Designing a minibinder for Crossiella MutT

The target was the 8-oxo-dGTP pyrophosphatase MutT from Crossiella, a member of the NUDIX family. Its binding site combined an exposed strand and loop with a neighboring surface rich in aromatic and arginine side chains.

Target sequence: MGDTPPRIRLSARLLVLDEQDRILLFHNRYGRTNERTCWSTPGGGVNDGEPLAEAAARELREETGLRVTAAEVGPVVATTSGRWTYSRTPTLATEYYFHLRVPAFTVDTTAQEAGELSHLLGHRWWPVAELGSIPAQVLPIGLAELLRALENGPPVEPITLTWFG

Starting binder, 64 residues: KKYAVLRILDDDYDLYVDYGSDNPDFDLDDPDLDYIKVEYDPDDPDSLEQAIDLAYYLLFFYIR

Backbone model:
Amino acid sequence: MGDTPPRIRLSARLLVLDEQDRILLFHNRYGRTNERTCWSTPGGGVNDGEPLAEAAARELREETGLRVTAAEVGPVVATTSGRWTYSRTPTLATEYYFHLRVPAFTVDTTAQEAGELSHLLGHRWWPVAELGSIPAQVLPIGLAELLRALENGPPVEPITLTWFG
Amino acid sequence: KKYAVLRILDDDYDLYVDYGSDNPDFDLDDPDLDYIKVEYDPDDPDSLEQAIDLAYYLLFFYIR
Repeated sequence: MGDTPPRIRLSARLLVLDEQDRILLFHNRYGRTNERTCWSTPGGGVNDGEPLAEAAARELREETGLRVTAAEVGPVVATTSGRWTYSRTPTLATEYYFHLRVPAFTVDTTAQEAGELSHLLGHRWWPVAELGSIPAQVLPIGLAELLRALENGPPVEPITLTWFG
Repeated sequence: KKYAVLRILDDDYDLYVDYGSDNPDFDLDDPDLDYIKVEYDPDDPDSLEQAIDLAYYLLFFYIR
């Protein structure tokens, strides 16, 4: 069997909650029309050599305007991984979730790129209790259960989440 | 195992499920093709739709 390692794609994402137990989610289209949309956490790709917490802080600033330090982001609390093939290249994607409580703030999307903005349908601070009522896909899968598991602080080991499918 | 294949074009994309039955005229070994290939389990009734959804998600959040 070939022993070629997969290409690695890392992402840092953030469960950003306010004092009223609401979580910040972005509503994005991922198709030609609004037939495929999701509510998902802030976050994005980790640059080569970039520590995960720094990537999380950077993505949060870029997507929302909120400035936090890597120390304020805290430890990884959950992960998910999945395999796929980009053209002929096997790829392993791993998403690292951070958990952060901040005072509610006004999201500033002006630092997002034009391509990202063309797919952005909006954002909302969702009460955690209402996550099961959202009439669209919510990512990560199992978000409400994850947030319940985090109520008493970070777990000893990061929680493993179901990959997208 | 079966595959969902999302062929990536400049400003567009085409979806093929159960590769080979939808479009026998293109070759995944062609080095000029860009695509996302996602495995699904045909014995799991939700697996195909999840693979399709994942392929679109990967296109828009990882590739673009």

All structures and binding effects described here were computed, and none was measured. The binder's third strand paired with target Thr85 and Ser87, while its helix lay against target Tyr30, Trp84 and Phe164. Each step mutated the reference, meaning the best design up to that point.

Step 1 put aspartate in place of binder Gly20 and valine in place of Ile63. The predicted grip neither tightened nor loosened, and the reference stood. Position 20 made no lasting contact either way, and valine, a shorter branched hydrophobe, still rested against target Trp84 and Tyr86.

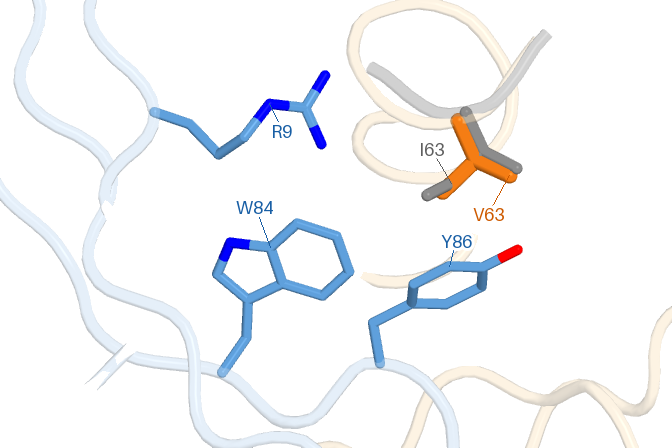
Valine in place of Ile63 near target Trp84 and Tyr86, with the old side chain gray, the new one orange and target residues blue. The close-ups each come from a single predicted structure, whose polar contacts are dashed; the text follows the consensus of the predictions, so the two can differ.

Step 2, threonine in place of binder Phe60, improved the computed affinity and became the reference. Threonine still met target Tyr30 and His119 but gave up Gly31. Binder Tyr56 now reached target Gly31 and Arg32, and binder Tyr57 reached target Cys38, suggesting that removing the bulky ring let its neighbors settle closer.

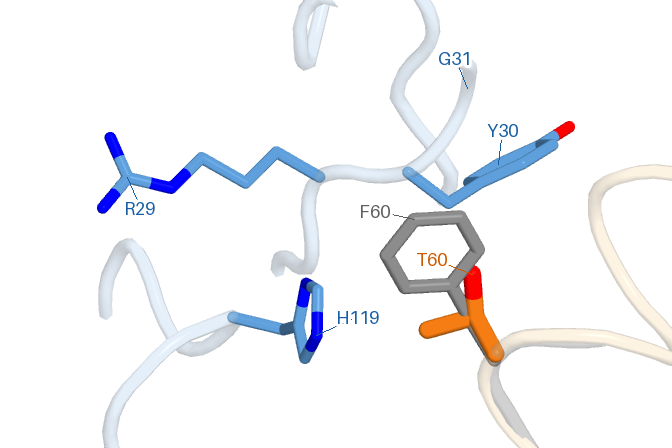
Threonine in place of Phe60, with target Tyr30, Gly31 and His119.

Step 3, lysine in place of binder Phe61 and tryptophan in place of Tyr62, was predicted to be strongly detrimental and was discarded. Phenylalanine had packed against target Asn28 and Tyr30, whereas lysine only grazed the site, bringing positive charge near target Arg13. Tryptophan packed more widely than tyrosine but lost the hydrogen bond to target Glu95. Either change could have been responsible.

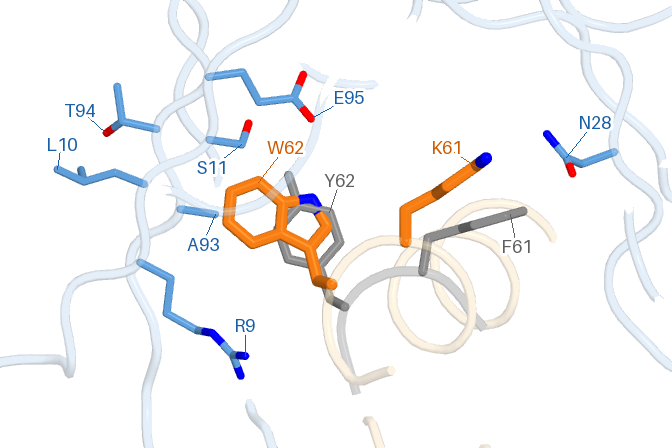
Lysine in place of Phe61 and tryptophan in place of Tyr62, with target Arg9, Ser11, Asn28 and Glu95.

In step 4, with phenylalanine in place of binder Leu54 and methionine in place of Tyr57, the binder was expected to bind worse, and neither was kept. Phenylalanine added target Trp84 and Trp163 to leucine's contact with Phe164, and methionine touched the same residues as tyrosine had. These contacts did not explain the decline.

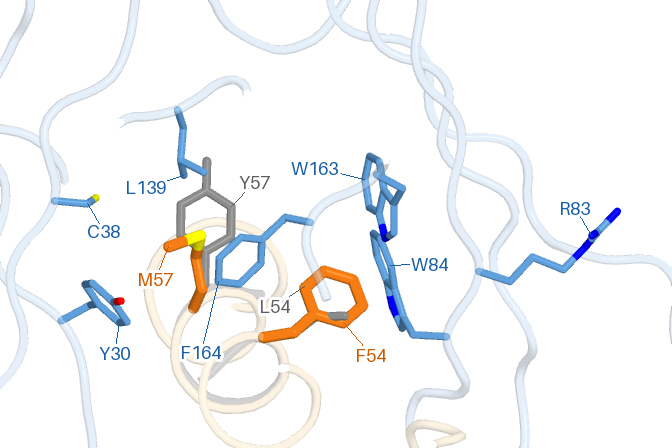
Phenylalanine in place of Leu54 and methionine in place of Tyr57, with target Tyr30, Trp84, Trp163 and Phe164.

Step 5 tested tryptophan in place of binder Ile63. Predicted affinity went down, so isoleucine stayed. The indole retained contact with target Tyr86 but lost Trp84, which suggested that it could not fit against both rings at once.

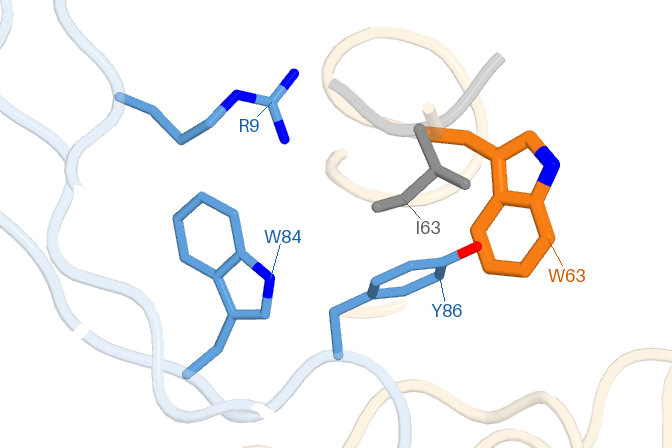
Tryptophan in place of Ile63, with target Trp84 and Tyr86.

Step 6 put valine in place of binder Tyr35 and asparagine in place of Thr60. The modelled grip loosened greatly, and both were dropped. Valine lost tyrosine's packing and backbone pairing with target Ser87, and the preceding binder loop lost hydrogen bonds to target Arg88. Asparagine kept target Tyr30 but not His119. The disrupted strand edge was a plausible, though unisolated, cause.

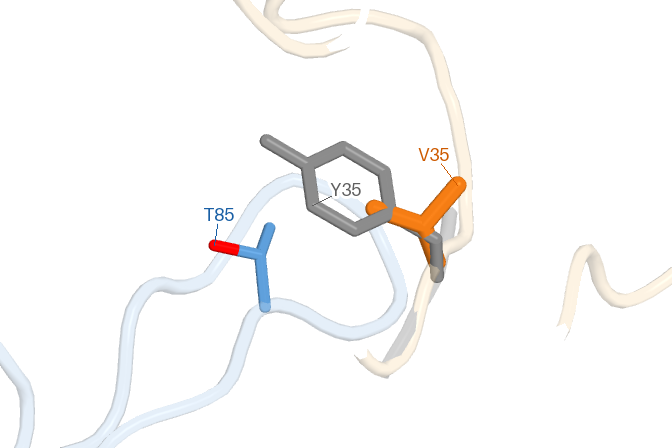
Valine in place of Tyr35 near target Thr85, with the old binder superimposed on the new pose.

Step 7, phenylalanine in place of binder Tyr35 and lysine in place of Ile63, compromised the computed affinity and was set aside. Phenylalanine preserved the strand pairing but, lacking a hydroxyl, lost the side-chain hydrogen bond to the backbone of target Ser87. Lysine abandoned target Trp84 and Tyr86, and the binder loop's hold on target Arg88 also thinned.

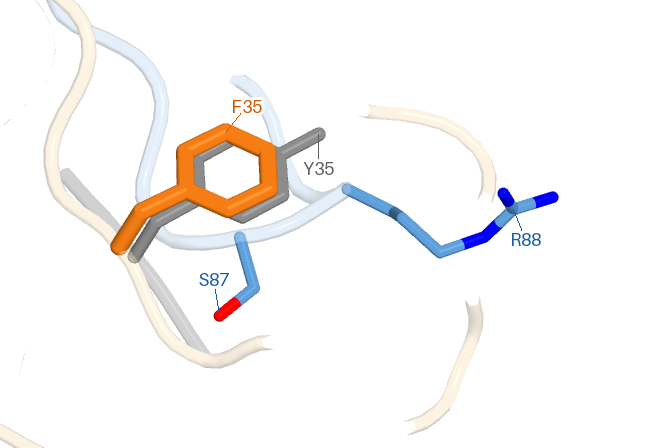
Phenylalanine in place of Tyr35, with target Ser87 and Arg88.

Step 8, valine in place of binder Leu33 and glutamate in place of Asp34, was predicted to be beneficial and became the reference. Position 33 kept its backbone hydrogen bond to target Arg88 but lost that to Ser87. Aspartate had bonded to target Ser87, whereas glutamate both bonded to and packed against Tyr86. Its extra methylene may have supplied useful reach, although the mutations were not separated.

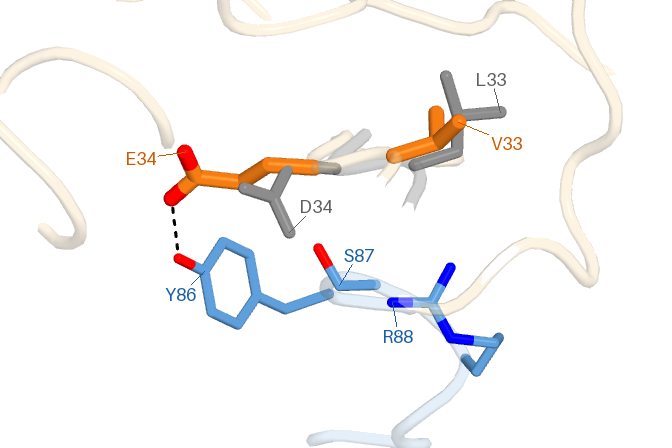
Valine in place of Leu33 and glutamate in place of Asp34, with target Tyr86, Ser87 and Arg88.

In step 9, with asparagine in place of binder Asp53, the binder was expected to bind about equally well, and the reference stood. The salt bridge to target Arg36 became a hydrogen bond, and contact with target Tyr30 disappeared while that with Phe164 remained. A negative charge here was apparently dispensable.

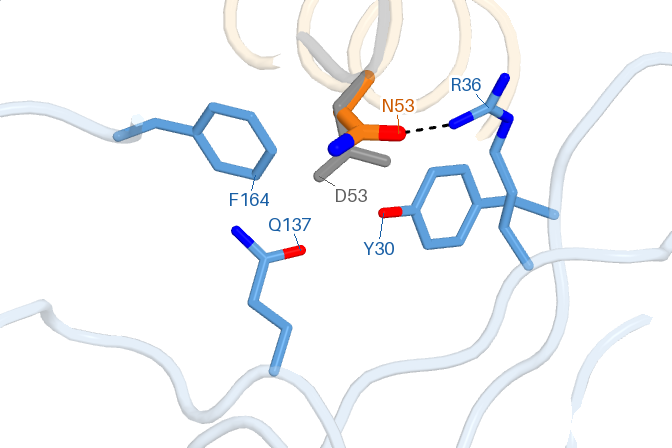
Asparagine in place of Asp53, with target Tyr30, Arg36 and Phe164.

Step 10 tested glutamate in place of binder Asp53 and glutamine in place of Leu54. Predicted affinity stayed level, and neither was adopted. Glutamate retained the salt bridge to target Arg36 and the hydrogen bond to Tyr30. Glutamine packed against target Trp163 and Phe164 as leucine had, and a new hydrogen bond to Trp163 perhaps offset its greater polarity.

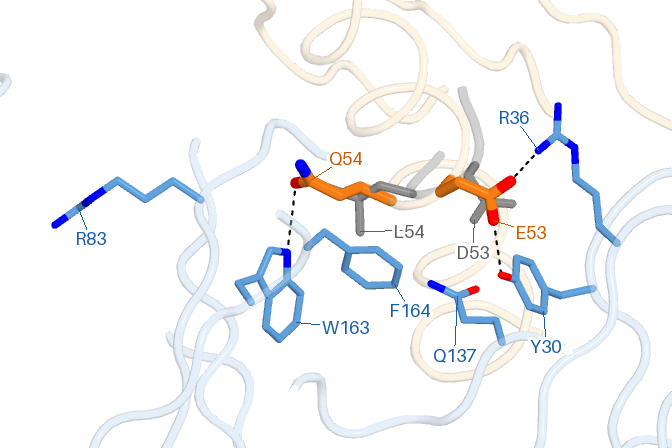
Glutamate in place of Asp53 and glutamine in place of Leu54, with target Tyr30, Arg36, Trp163 and Phe164.

Step 11 put histidine in place of binder Asp12 and asparagine in place of Asp53. The modelled grip hardly changed, nor was the reference replaced. Histidine only brushed target Arg32, aspartate's former salt-bridge partner, and asparagine again hydrogen-bonded to target Arg36. Neither ion pair seemed essential.

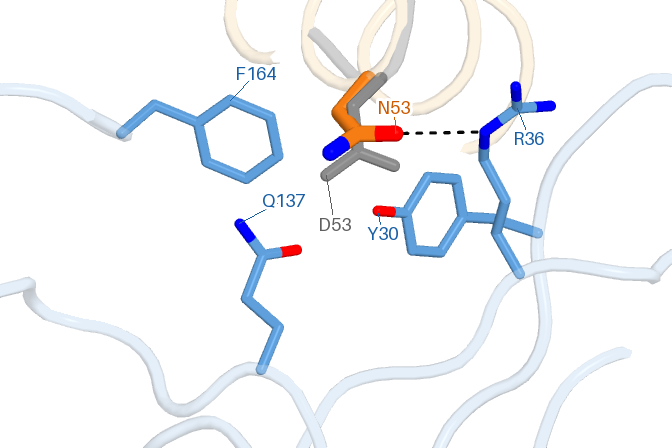
Asparagine in place of Asp53, with target Tyr30, Arg36 and Gln137.

Step 12, glutamate in place of binder Tyr57 and isoleucine in place of Leu58, severely compromised the computed affinity and was discarded. Isoleucine still met target Trp84, but glutamate largely lost tyrosine's packing against target Tyr30, Leu139 and Phe164, and the binder shifted position. A carboxylate probably suited this hydrophobic patch poorly, although it was not tested alone.

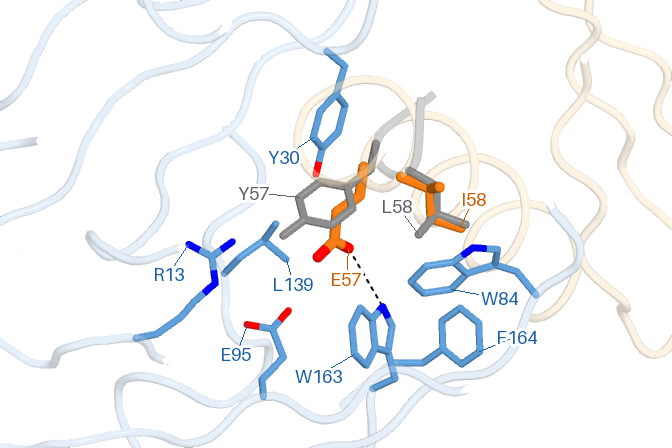
Glutamate in place of Tyr57 and isoleucine in place of Leu58, with target Tyr30, Trp84, Leu139 and Phe164.

Step 13, isoleucine in place of binder Leu28 and histidine in place of Ile52, was predicted to be neutral and was not retained. Position 28 bonded to target Arg88 through its backbone, which isoleucine supplied equally well. Both side chains at position 52 merely skimmed target Arg36.

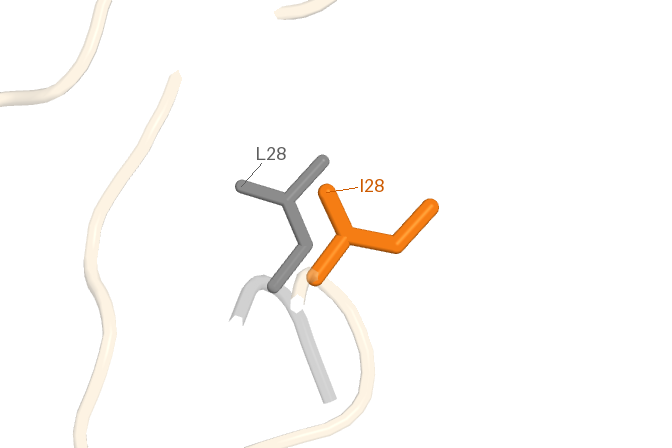
Isoleucine in place of Leu28, with no target residue near enough to be drawn.

In step 14, with arginine in place of binder Lys37 and asparagine in place of Asp53, the binder was expected to bind about as well, leaving the reference unchanged. Arginine kept the backbone pairing with target Thr85 but lost the packing against it. Asparagine replaced the salt bridge with hydrogen bonding, this time to target Tyr30, Arg36 and Gln137.

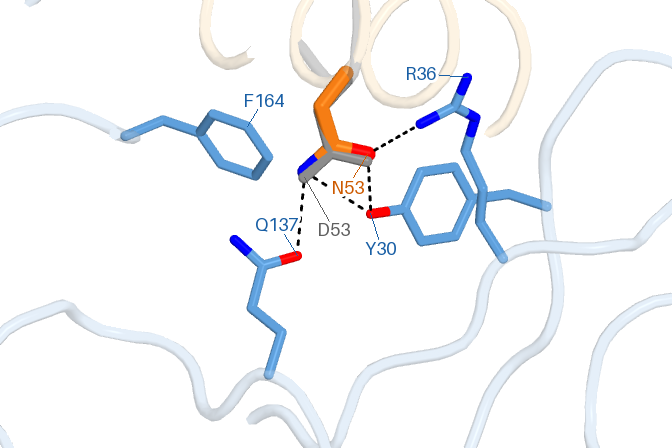
Asparagine in place of Asp53, with target Tyr30, Arg36, Gln137 and Phe164.

Step 15 tested threonine in place of binder Val33 and arginine in place of Glu34. Predicted affinity fell, and both were dropped. Threonine preserved the backbone bond to target Arg88. Arginine still hydrogen-bonded to target Tyr86 but no longer packed against it, and its positive charge may have been unwelcome near Arg88.

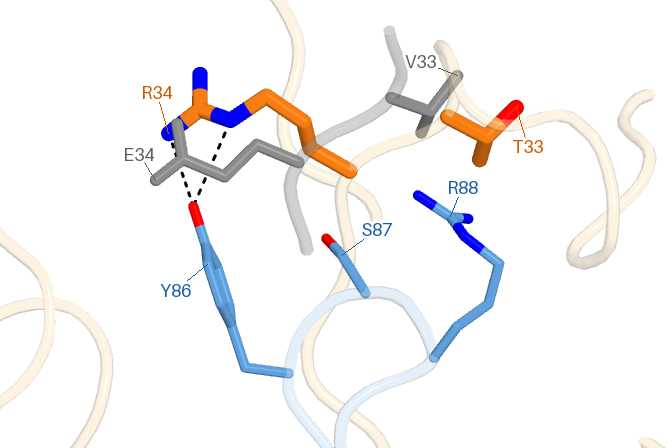
Threonine in place of Val33 and arginine in place of Glu34, with target Tyr86, Ser87 and Arg88.

Step 16 put isoleucine in place of binder Lys37 and lysine in place of Ile52. The modelled grip loosened, and the reference stood. Isoleucine kept the pairing and packing with target Thr85, while lysine lost the faint contact with target Arg36, possibly through charge repulsion. Binder Tyr13 also lost its hydrogen bonds to target Arg32, so the cause remained uncertain.

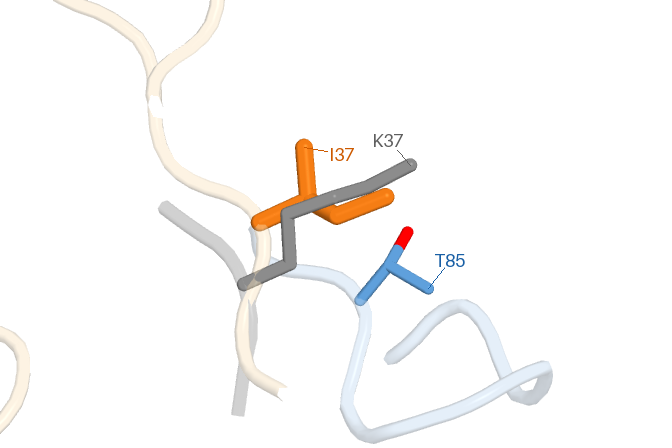
Isoleucine in place of Lys37, with target Thr85.

Step 17, tyrosine in place of both binder Phe61 and Ile63, improved the computed affinity and became the reference. Tyr61 gave up packing against target Tyr30 but added a hydrogen bond to Asn28. Tyr63 kept the packing against target Trp84 and Tyr86 and added a hydrogen bond to Trp84. Binder Tyr57 also bonded to target Arg13. Combining a ring with a polar group probably suited these sites, though neither mutation could be credited alone.

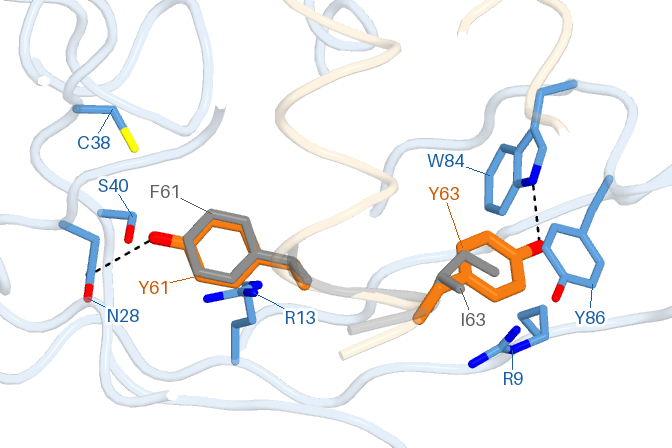
Tyrosine in place of Phe61 and Ile63, with target Arg13, Asn28, Trp84 and Tyr86.

Step 18, leucine in place of binder Tyr57 and asparagine in place of Tyr62, was predicted to be detrimental and was not kept. Leucine retained target Tyr30 and Phe164 but lost Leu139 and the hydrogen bond to Arg13. Asparagine made no stable contact where tyrosine had packed against target Arg9 and Trp84 and bonded to Ser11. Both shorter side chains probably lacked the necessary reach.

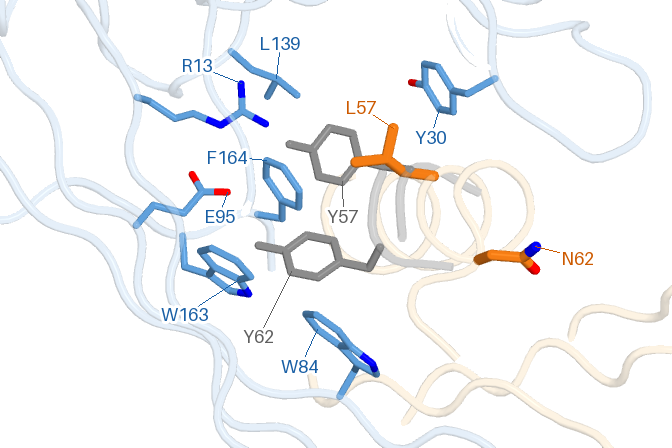
Leucine in place of Tyr57 and asparagine in place of Tyr62, with target Arg13, Tyr30, Trp84 and Leu139.

The best design was therefore that of step 17, carrying Val33, Glu34, Thr60, Tyr61 and Tyr63. It was predicted to bind far better than the starting binder, with a confidently modelled interface.

Final binder: KKYAVLRILDDDYDLYVDYGSDNPDFDLDDPDVEYIKVEYDPDDPDSLEQAIDLAYYLLTYYYR

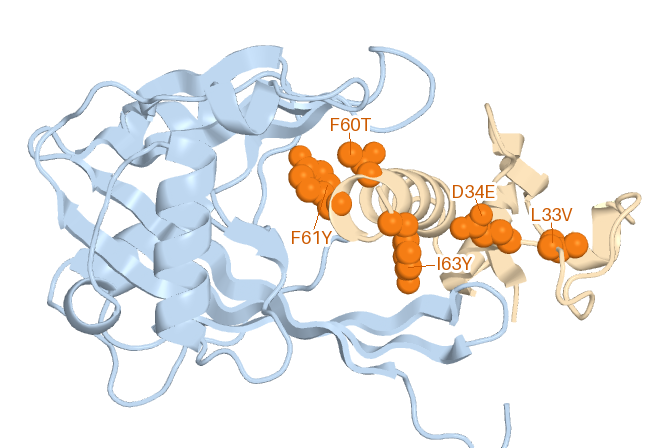
The final complex, with the target pale blue, the binder pale orange and side chains that differ from the start as orange spheres.

The predictions favored a binder that paired its strand with target Thr85 and Ser87 and offered loop backbone to target Arg88, with valine at binder position 33, glutamate at 34 and tyrosine at 35. In and just beyond the helix, they favored tyrosine at 57 against target Tyr30, Leu139 and Phe164, a small threonine at 60, and tyrosines at 61, 62 and 63 that both packed and hydrogen-bonded around target Asn28, Ser11 and Trp84. Binder positions 12, 28 and 53 tolerated the substitutions tried.

The predictions disfavored tryptophan at binder position 63. On the less direct evidence of paired mutations, they also disfavored replacing the tyrosines at 35, 57 or 62, and placing positive charge at 34, 52, 61 or 63 against this arginine-rich site.